# Side-chain swaps in a minibinder for bothrojaracin subunit alpha

The target is the alpha subunit of bothrojaracin, a snaclec from the snake Bothrops jararaca.

Target sequence: DCPSDWSSHEGHCYKFFQQKMNWADAERFCSEQAKGGHLVSFQSDGETDFVVNLVTEKIQSTDLYAWIGLRVQNKEKQCSSKWSDGSSVSYENVVGRTVKKCFALEKEQEFFVWINIYCGQQNPFVCKSPPP

Starting binder, 68 residues: MSERRREYRDAQKLTREVLKATAGQGLSEEEIYEIVLAEKRRRGMPPSEADLRVVRAYAYNFAMIMAQ

Co-folded model of the target and the binder:
Amino acid sequence: DCPSDWSSHEGHCYKFFQQKMNWADAERFCSEQAKGGHLVSFQSDGETDFVVNLVTEKIQSTDLYAWIGLRVQNKEKQCSSKWSDGSSVSYENVVGRTVKKCFALEKEQEFFVWINIYCGQQNPFVCKSPPP
Amino acid sequence: MSERRREYRDAQKLTREVLKATAGQGLSEEEIYEIVLAEKRRRGMPPSEADLRVVRAYAYNFAMIMAQ
């Protein structure tokens, strides 16, 4: 069974945390709260419905986002080739690259749509863990 | 569940289905939206303002992911 203050859904445990943290801190916090804990992931429409209900029920009206366990991987450098002189393309000028690499549920779409935002933003979040 | 929440739920589920079915075709946001609307007509579902908002949110996310 899930801890008494966690919600159970299809063999996993979930909890919404109102405490605002950036993405990395929230992810670490989830791992500290439960063995195998992470920011929430989604594998089905049913799981989505469950989590959206949980967030809608718990989130304060002034909060626009809730963190989920998804980050964009930057693989642009993986596709680089060598300069014409044979040297590797390893120096990057990354000015203008997006800083919106972490995903959250957004209130404007009733928390159904994942939107990428700045990872340093402090938001409430949902943790997911297997049962103890 | 409110009518607005149901509209967003339906729009999200349908848009995900369309994006999956059309993966790799390089369709524009506008083309995806037109397919979503066409599919709603086929299923007898009314359009709503959530449709365009959801399609645009997914198109933006895809562009950001592809730019990475």

The binder meets the site mainly through two helices. Helix 1 faces an acidic surface, where target D45, D49 and E110 lie near the ring of F112. Helix 3 runs from target E108 across the more hydrophobic V113, I115 and F103, and the binder's tail reaches target V72.

All structures and binding effects here are computed, not measured. Each design is compared with the baseline, the best design up to that point.

## Design 1: Q12W and A57T

Modelling Q12W with A57T suggests better binding. In helix 1, binder Q12 rests only against target F112, whereas the broad ring of W12 also reaches D45, T48 and V113. In helix 3, A57 grazes target V113, while T57 sits against it and hydrogen-bonds to Q109. Either larger side chain could account for the gain, and both enter the baseline.

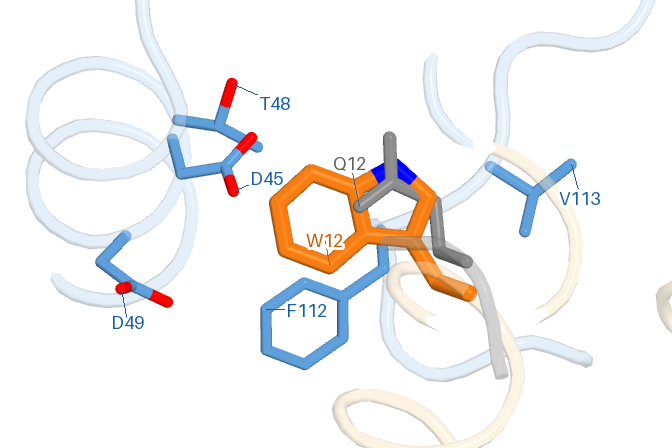
Q12W near target D45, T48, F112 and V113, with the old side chain gray, the new one orange and target residues blue. The close-ups each come from a single predicted structure, whose polar contacts are dashed; the text goes by what most predictions agree on, which may be fewer bonds.

## Design 2: Y8F, E34R and Y58I

At first look, Y8F, E34R and Y58I are predicted to help binding. Binder F8 in helix 1 lies against target Q109 and E110, as the tyrosine does. Position 34 in helix 2 has no lasting target contact either way, and I58 in helix 3 loosens the contact with target V113. These changes do not explain the gain, although elsewhere binder N61 now meets target F103 and binder Q68 hydrogen-bonds to the backbone of target Q73. All three swaps carry forward.

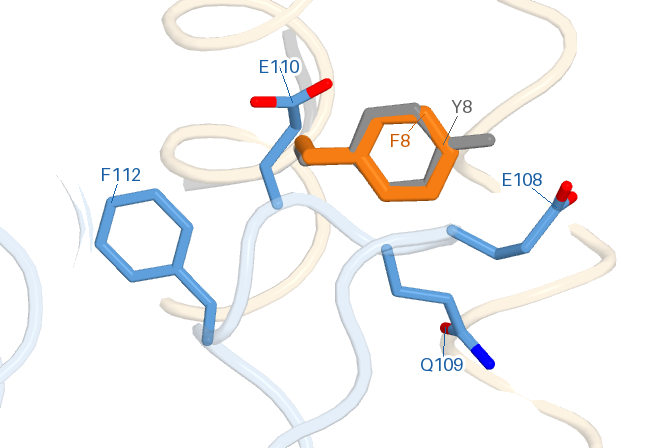
Y8F beside target Q109, E110 and F112.

## Design 3: R5T, R9N and W12V

R5T, R9N and W12V are expected to make the binder far less potent than the baseline. The variant has no reliable bound position, so only the old contacts offer clues. In the baseline, binder R5 hydrogen-bonds to target N53, R9 forms a salt bridge with target D49, and both join W12 around target F112. Shortening all three plausibly strips helix 1 of its grip. The baseline stands.

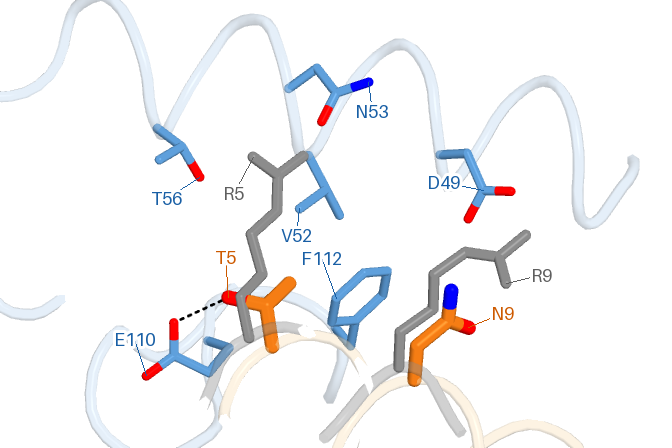
R5T and R9N near target D49, N53, E110 and F112.

## Design 4: R16K, A59Q and N61E

Predicted binding strength with R16K, A59Q and N61E is far below the baseline's. How this variant sits is uncertain. Beforehand, binder R16 in helix 1 pairs with target D45. In helix 3, A59 has no steady partner, and N61 hydrogen-bonds to the backbone of target W114. Lysine keeps the charge at 16, but glutamate at 61 would place an acid beside target F103 and remove a hydrogen-bond donor, a possible cause. None is kept.

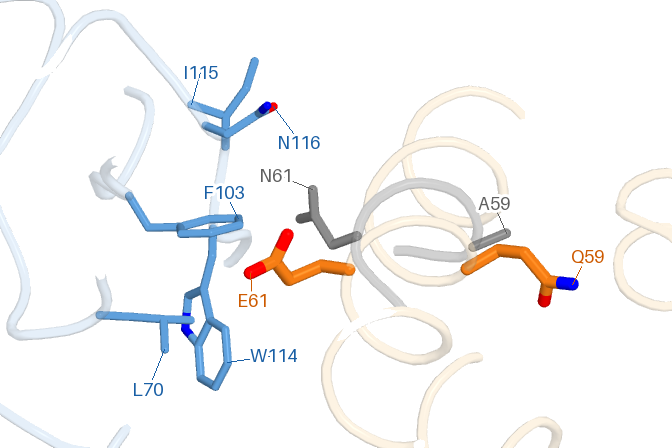
N61E and A59Q, overlaid on the baseline's pose, near target F103, W114 and I115.

## Design 5: R5Q, V54K and T57L

Modelling R5Q, V54K and T57L points to poorer binding. Binder Q5 hydrogen-bonds to target T56 in place of N53. In helix 3, K54 trades contact with target V113 for salt bridges to E106 and E108, while L57 touches target I115 and cannot keep threonine's bond to Q109. Binder W12 also leaves target D45 and T48, and R4 loses its bond to the target E108 backbone. The new charge pairs apparently fail to offset these losses, and the swaps are dropped.

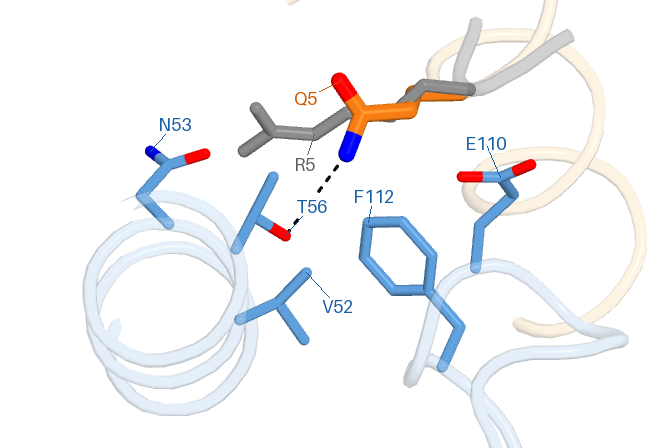
R5Q among target N53, T56, E110 and F112.

## Design 6: R9Y, M64N and Q68D

R9Y, M64N and Q68D appear to hurt computed binding. Binder Y9 still touches target F112 but has no charge to pair with D49. Near the binder's C terminus, N64 gives up methionine's faint contacts, and D68 lets go of target V72 and Q73. The pose shifts, and binder I65 parts from target F103. With losses in both regions, the cause cannot be assigned to one swap. The baseline is unchanged.

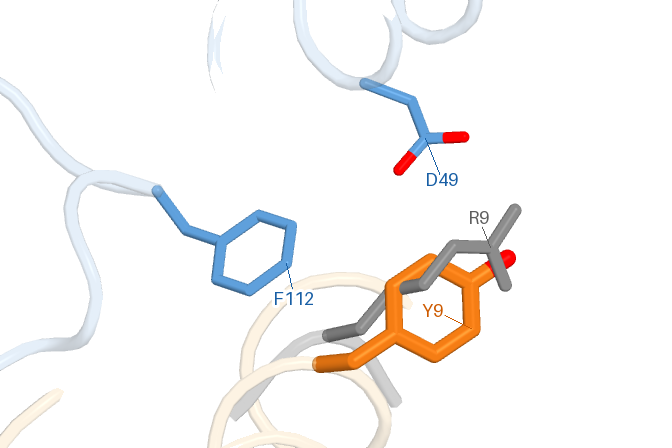
R9Y beside target D49 and F112.

## Design 7: W12R and T57N

W12R and T57N are predicted to leave the binder much less potent. Yet binder R12 looks well matched, forming a salt bridge with target D45 and hydrogen bonds to T48 and the F112 backbone. Binder N57 retains threonine's contacts with target Q109 and V113. The contacts do not explain the loss, a reminder that attractive polar pairings do not guarantee a gain. Neither swap is kept.

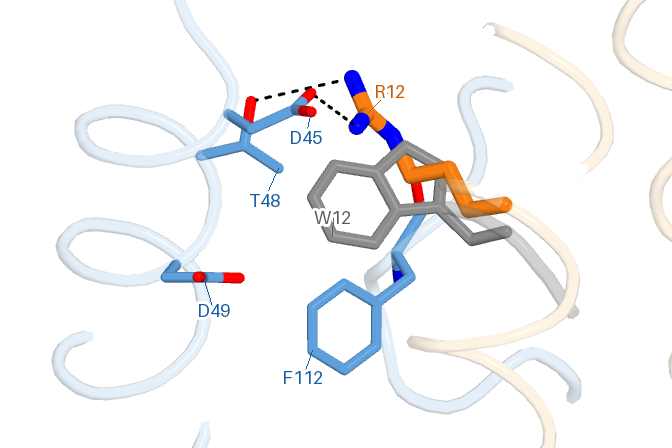
W12R facing target D45, T48, D49 and F112.

## Design 8: R5K, F8Y and R9V

Modelled binding with R5K, F8Y and R9V is far weaker than the baseline's, and no dependable pose emerges. Tyrosine at binder position 8 fits the starting interface, so suspicion falls more on the arginines. V9 cannot form the salt bridge to target D49, and K5, though still positive, may not reproduce arginine's contacts with target N53, E110 and F112. The swaps are set aside.

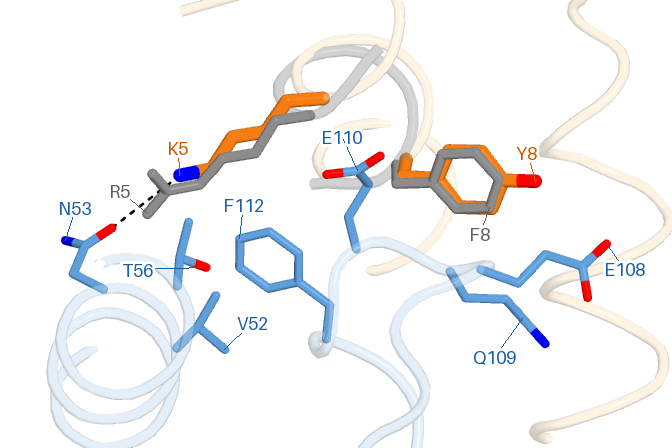
R5K and F8Y near target N53, Q109, E110 and F112.

## Design 9: F8K, R9P and Q68R

Calculations on F8K, R9P and Q68R suggest much poorer binding, with the binder's placement unresolved. The swaps remove the ring lying on target Q109 and E110, the charge paired with D49, and the glutamine bonded to the Q73 backbone. Proline also lacks the backbone amide hydrogen that a helix relies on, so it may distort helix 1. The baseline remains.

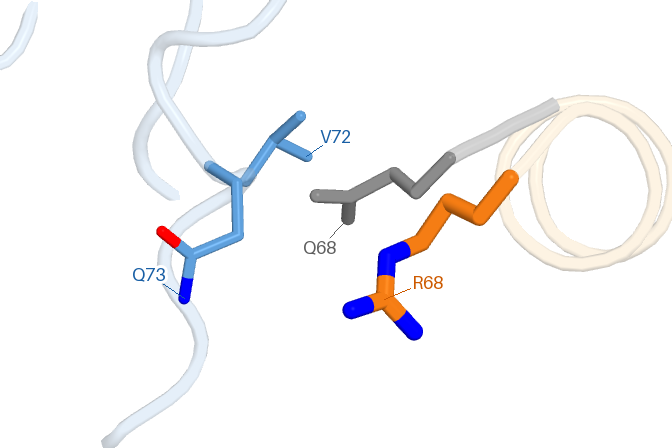
Q68R, overlaid on the baseline's pose, beside target V72 and Q73.

## Design 10: F8N, I58D and N61V

In brief, F8N, I58D and N61V are predicted to hurt binding severely. No trustworthy complex is available to inspect. Judging from the baseline, binder N8 offers target Q109 and E110 less surface, D58 brings a charge near the hydrophobic target V113, and the V61 side chain cannot hydrogen-bond to target W114. Any of these could contribute, and none carries forward.

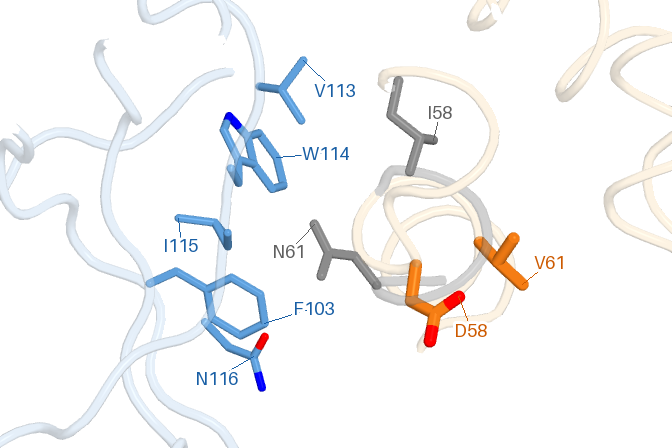
N61V and I58D, overlaid on the baseline's pose, near target F103, V113 and W114.

## Design 11: R5Y, K13Q and N61Y

R5Y, K13Q and N61Y are expected to render the binder far less potent. Binder Y5 hydrogen-bonds to target D49 instead of N53, and position 13 in helix 1 goes from brushing target D45 to resting on F112. Binder Y61 meets target V95 and I115, giving up F103 and W114. The binder shifts, drawing W12 away from target D45 and T48, perhaps because the new rings do not fit the former arrangement. The swaps are discarded.

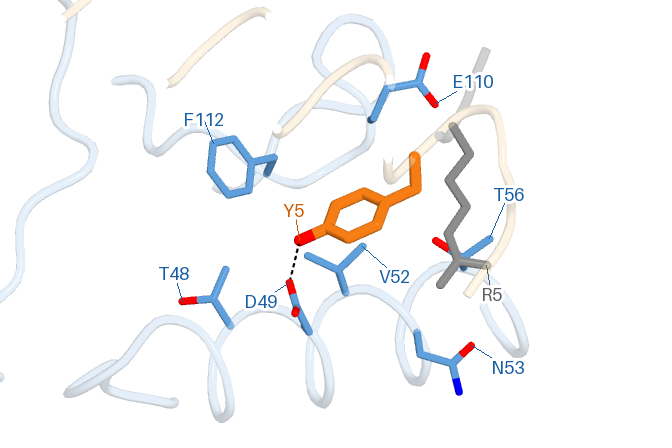
R5Y among target D49, V52, N53 and F112.

## Design 12: R9A, R16V and R53M

Computed binding strength with R9A, R16V and R53M falls far below the baseline's. These binder arginines form salt bridges with target D49, D45 and E108, respectively. Afterward, A9 touches only target F112, V16 has no stable partner, and M53 in helix 3 leans on target Q109. The result suggests that matching the target's negative charge matters, without showing which pair matters most. The arginines stay.

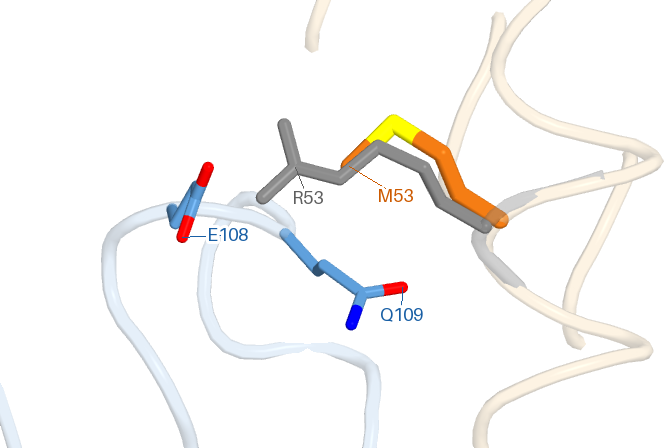
R53M beside target E108 and Q109.

## Design 13: F8R and W12Y

Modelling F8R with W12Y indicates poorer binding. Both keep much of the old packing and add a hydrogen bond, binder R8 to target Q109 and binder Y12 to target D45. However, binder T57 loses its own bond to Q109, so R8 may merely displace an existing partner. The contacts explain the decline only in part, and the baseline holds.

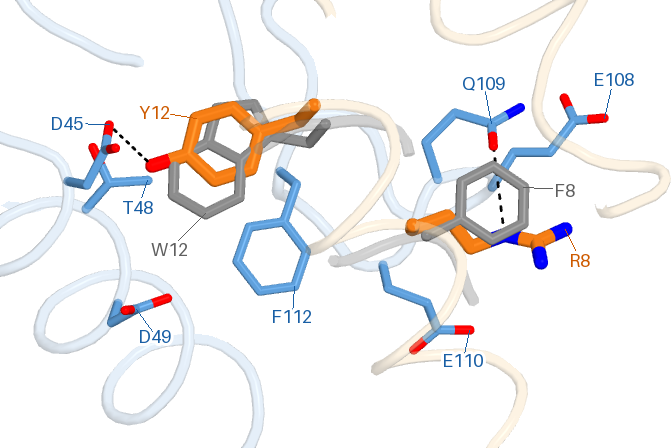
W12Y and F8R near target D45, T48, Q109, E110 and F112.

## Design 14: W12A, K13H and A50E

W12A, K13H and A50E seem to help predicted binding. Binder A12 keeps only the contact with target F112. Next door, where K13 hardly reaches target D45, H13 hydrogen-bonds to D45 and D49 and lies against T48 and F112. Histidine plausibly takes over the surface that tryptophan vacates. Binder R16 exchanges its salt bridge for a bond to the target F112 backbone, while position 50 in helix 3 has no steady contact before or after. All three swaps join the baseline.

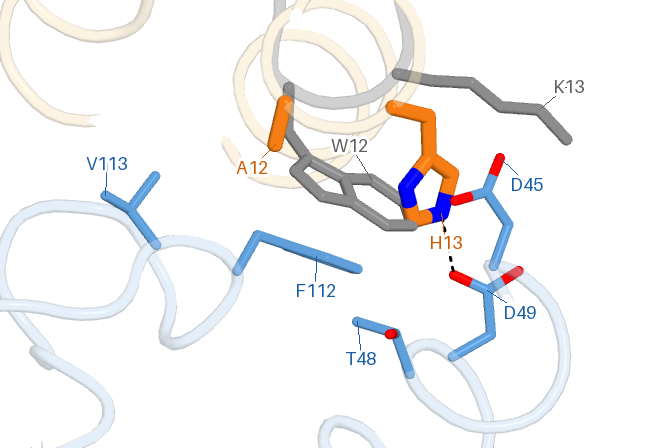
K13H and W12A facing target D45, T48, D49 and F112.

## Design 15: R5Q, I58M and N61R

R5Q, I58M and N61R are predicted to make the binder more potent. Binder Q5 retains only target E110, and M58 stays on target V113. Binder R61 gives up the backbone bond to target W114 but stretches across F103 and I115 to hydrogen-bond with N116. Its long stem and polar tip may suit this mixed surface. Binder I65 also gains target W114, and R16 again pairs with target D45. The swaps share the credit and form the new baseline.

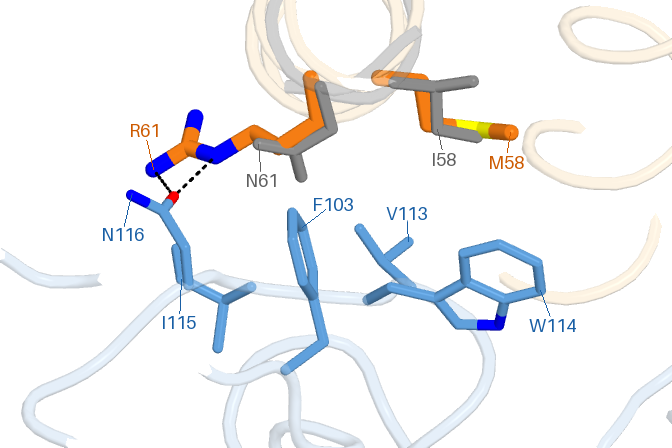
N61R and I58M near target F103, V113, I115 and N116.

## Design 16: R4E, F8L and R61L

Expected binding strength with R4E, F8L and R61L is far lower than the baseline's. In helix 1, binder R4 forms a salt bridge with target E110 and bonds to the E108 backbone, whereas E4 loses both and sets one negative charge near another. Binder L8 preserves the contacts with target Q109 and E110. Binder L61 nestles against target F103, W114, I115 and N116, without the hydrogen bond. Repulsion is a likely contributor, though it is not tested alone. The swaps are not adopted.

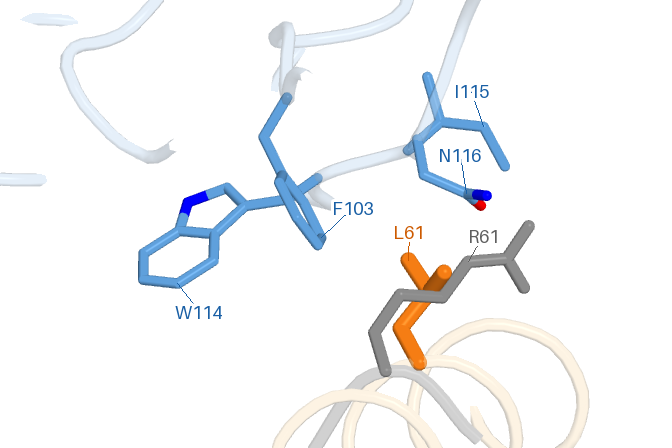
R61L among target F103, W114, I115 and N116.

## The final design

Design 15 is the best overall and is predicted to bind far better than the start. It carries R5Q, Y8F, Q12A, K13H, E34R, A50E, A57T, Y58M and N61R.

Final sequence: MSERQREFRDAAHLTREVLKATAGQGLSEEEIYRIVLAEKRRRGMPPSEEDLRVVRTMAYRFAMIMAQ

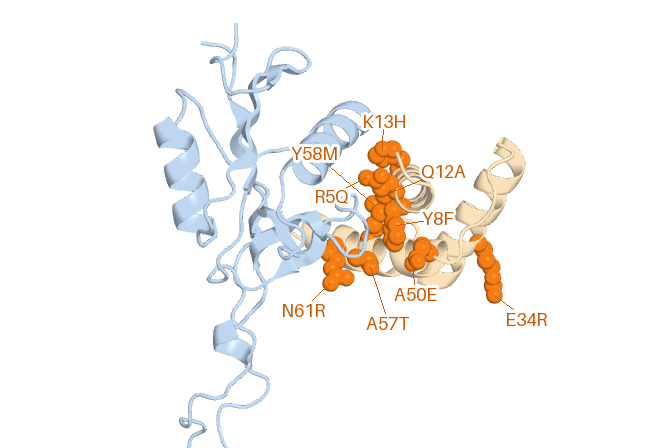
The final complex, with the target pale blue, the binder pale orange and side chains that differ from the start as orange spheres.

## What this target wants from a binder

Because every design combines swaps, preferences at single positions are inferences. The predictions favor arginines at binder positions 4, 9, 16 and 53, opposite target E110, D49, D45 and E108, respectively. They also favor phenylalanine at 8, against target Q109 and E110, and a ring covering target D45 and T48, supplied by W12 or, in the best design, by H13 beside a small A12.

Along helix 3, the favored pattern mixes packing with hydrogen bonds. Binder T57 bonds to target Q109, M58 covers V113, R61 spans F103 and I115 to reach N116, and I65 meets L70, F103 and W114. At the tail, binder Q68 holds the backbone of target Q73.

The predictions disfavor designs that remove or reverse the salt-bridging charges, particularly at position 9, where every replacement belongs to a weaker design. They also argue for caution with proline in helix 1, acids facing the hydrophobic patch, and glutamate, valine, tyrosine or leucine at 61.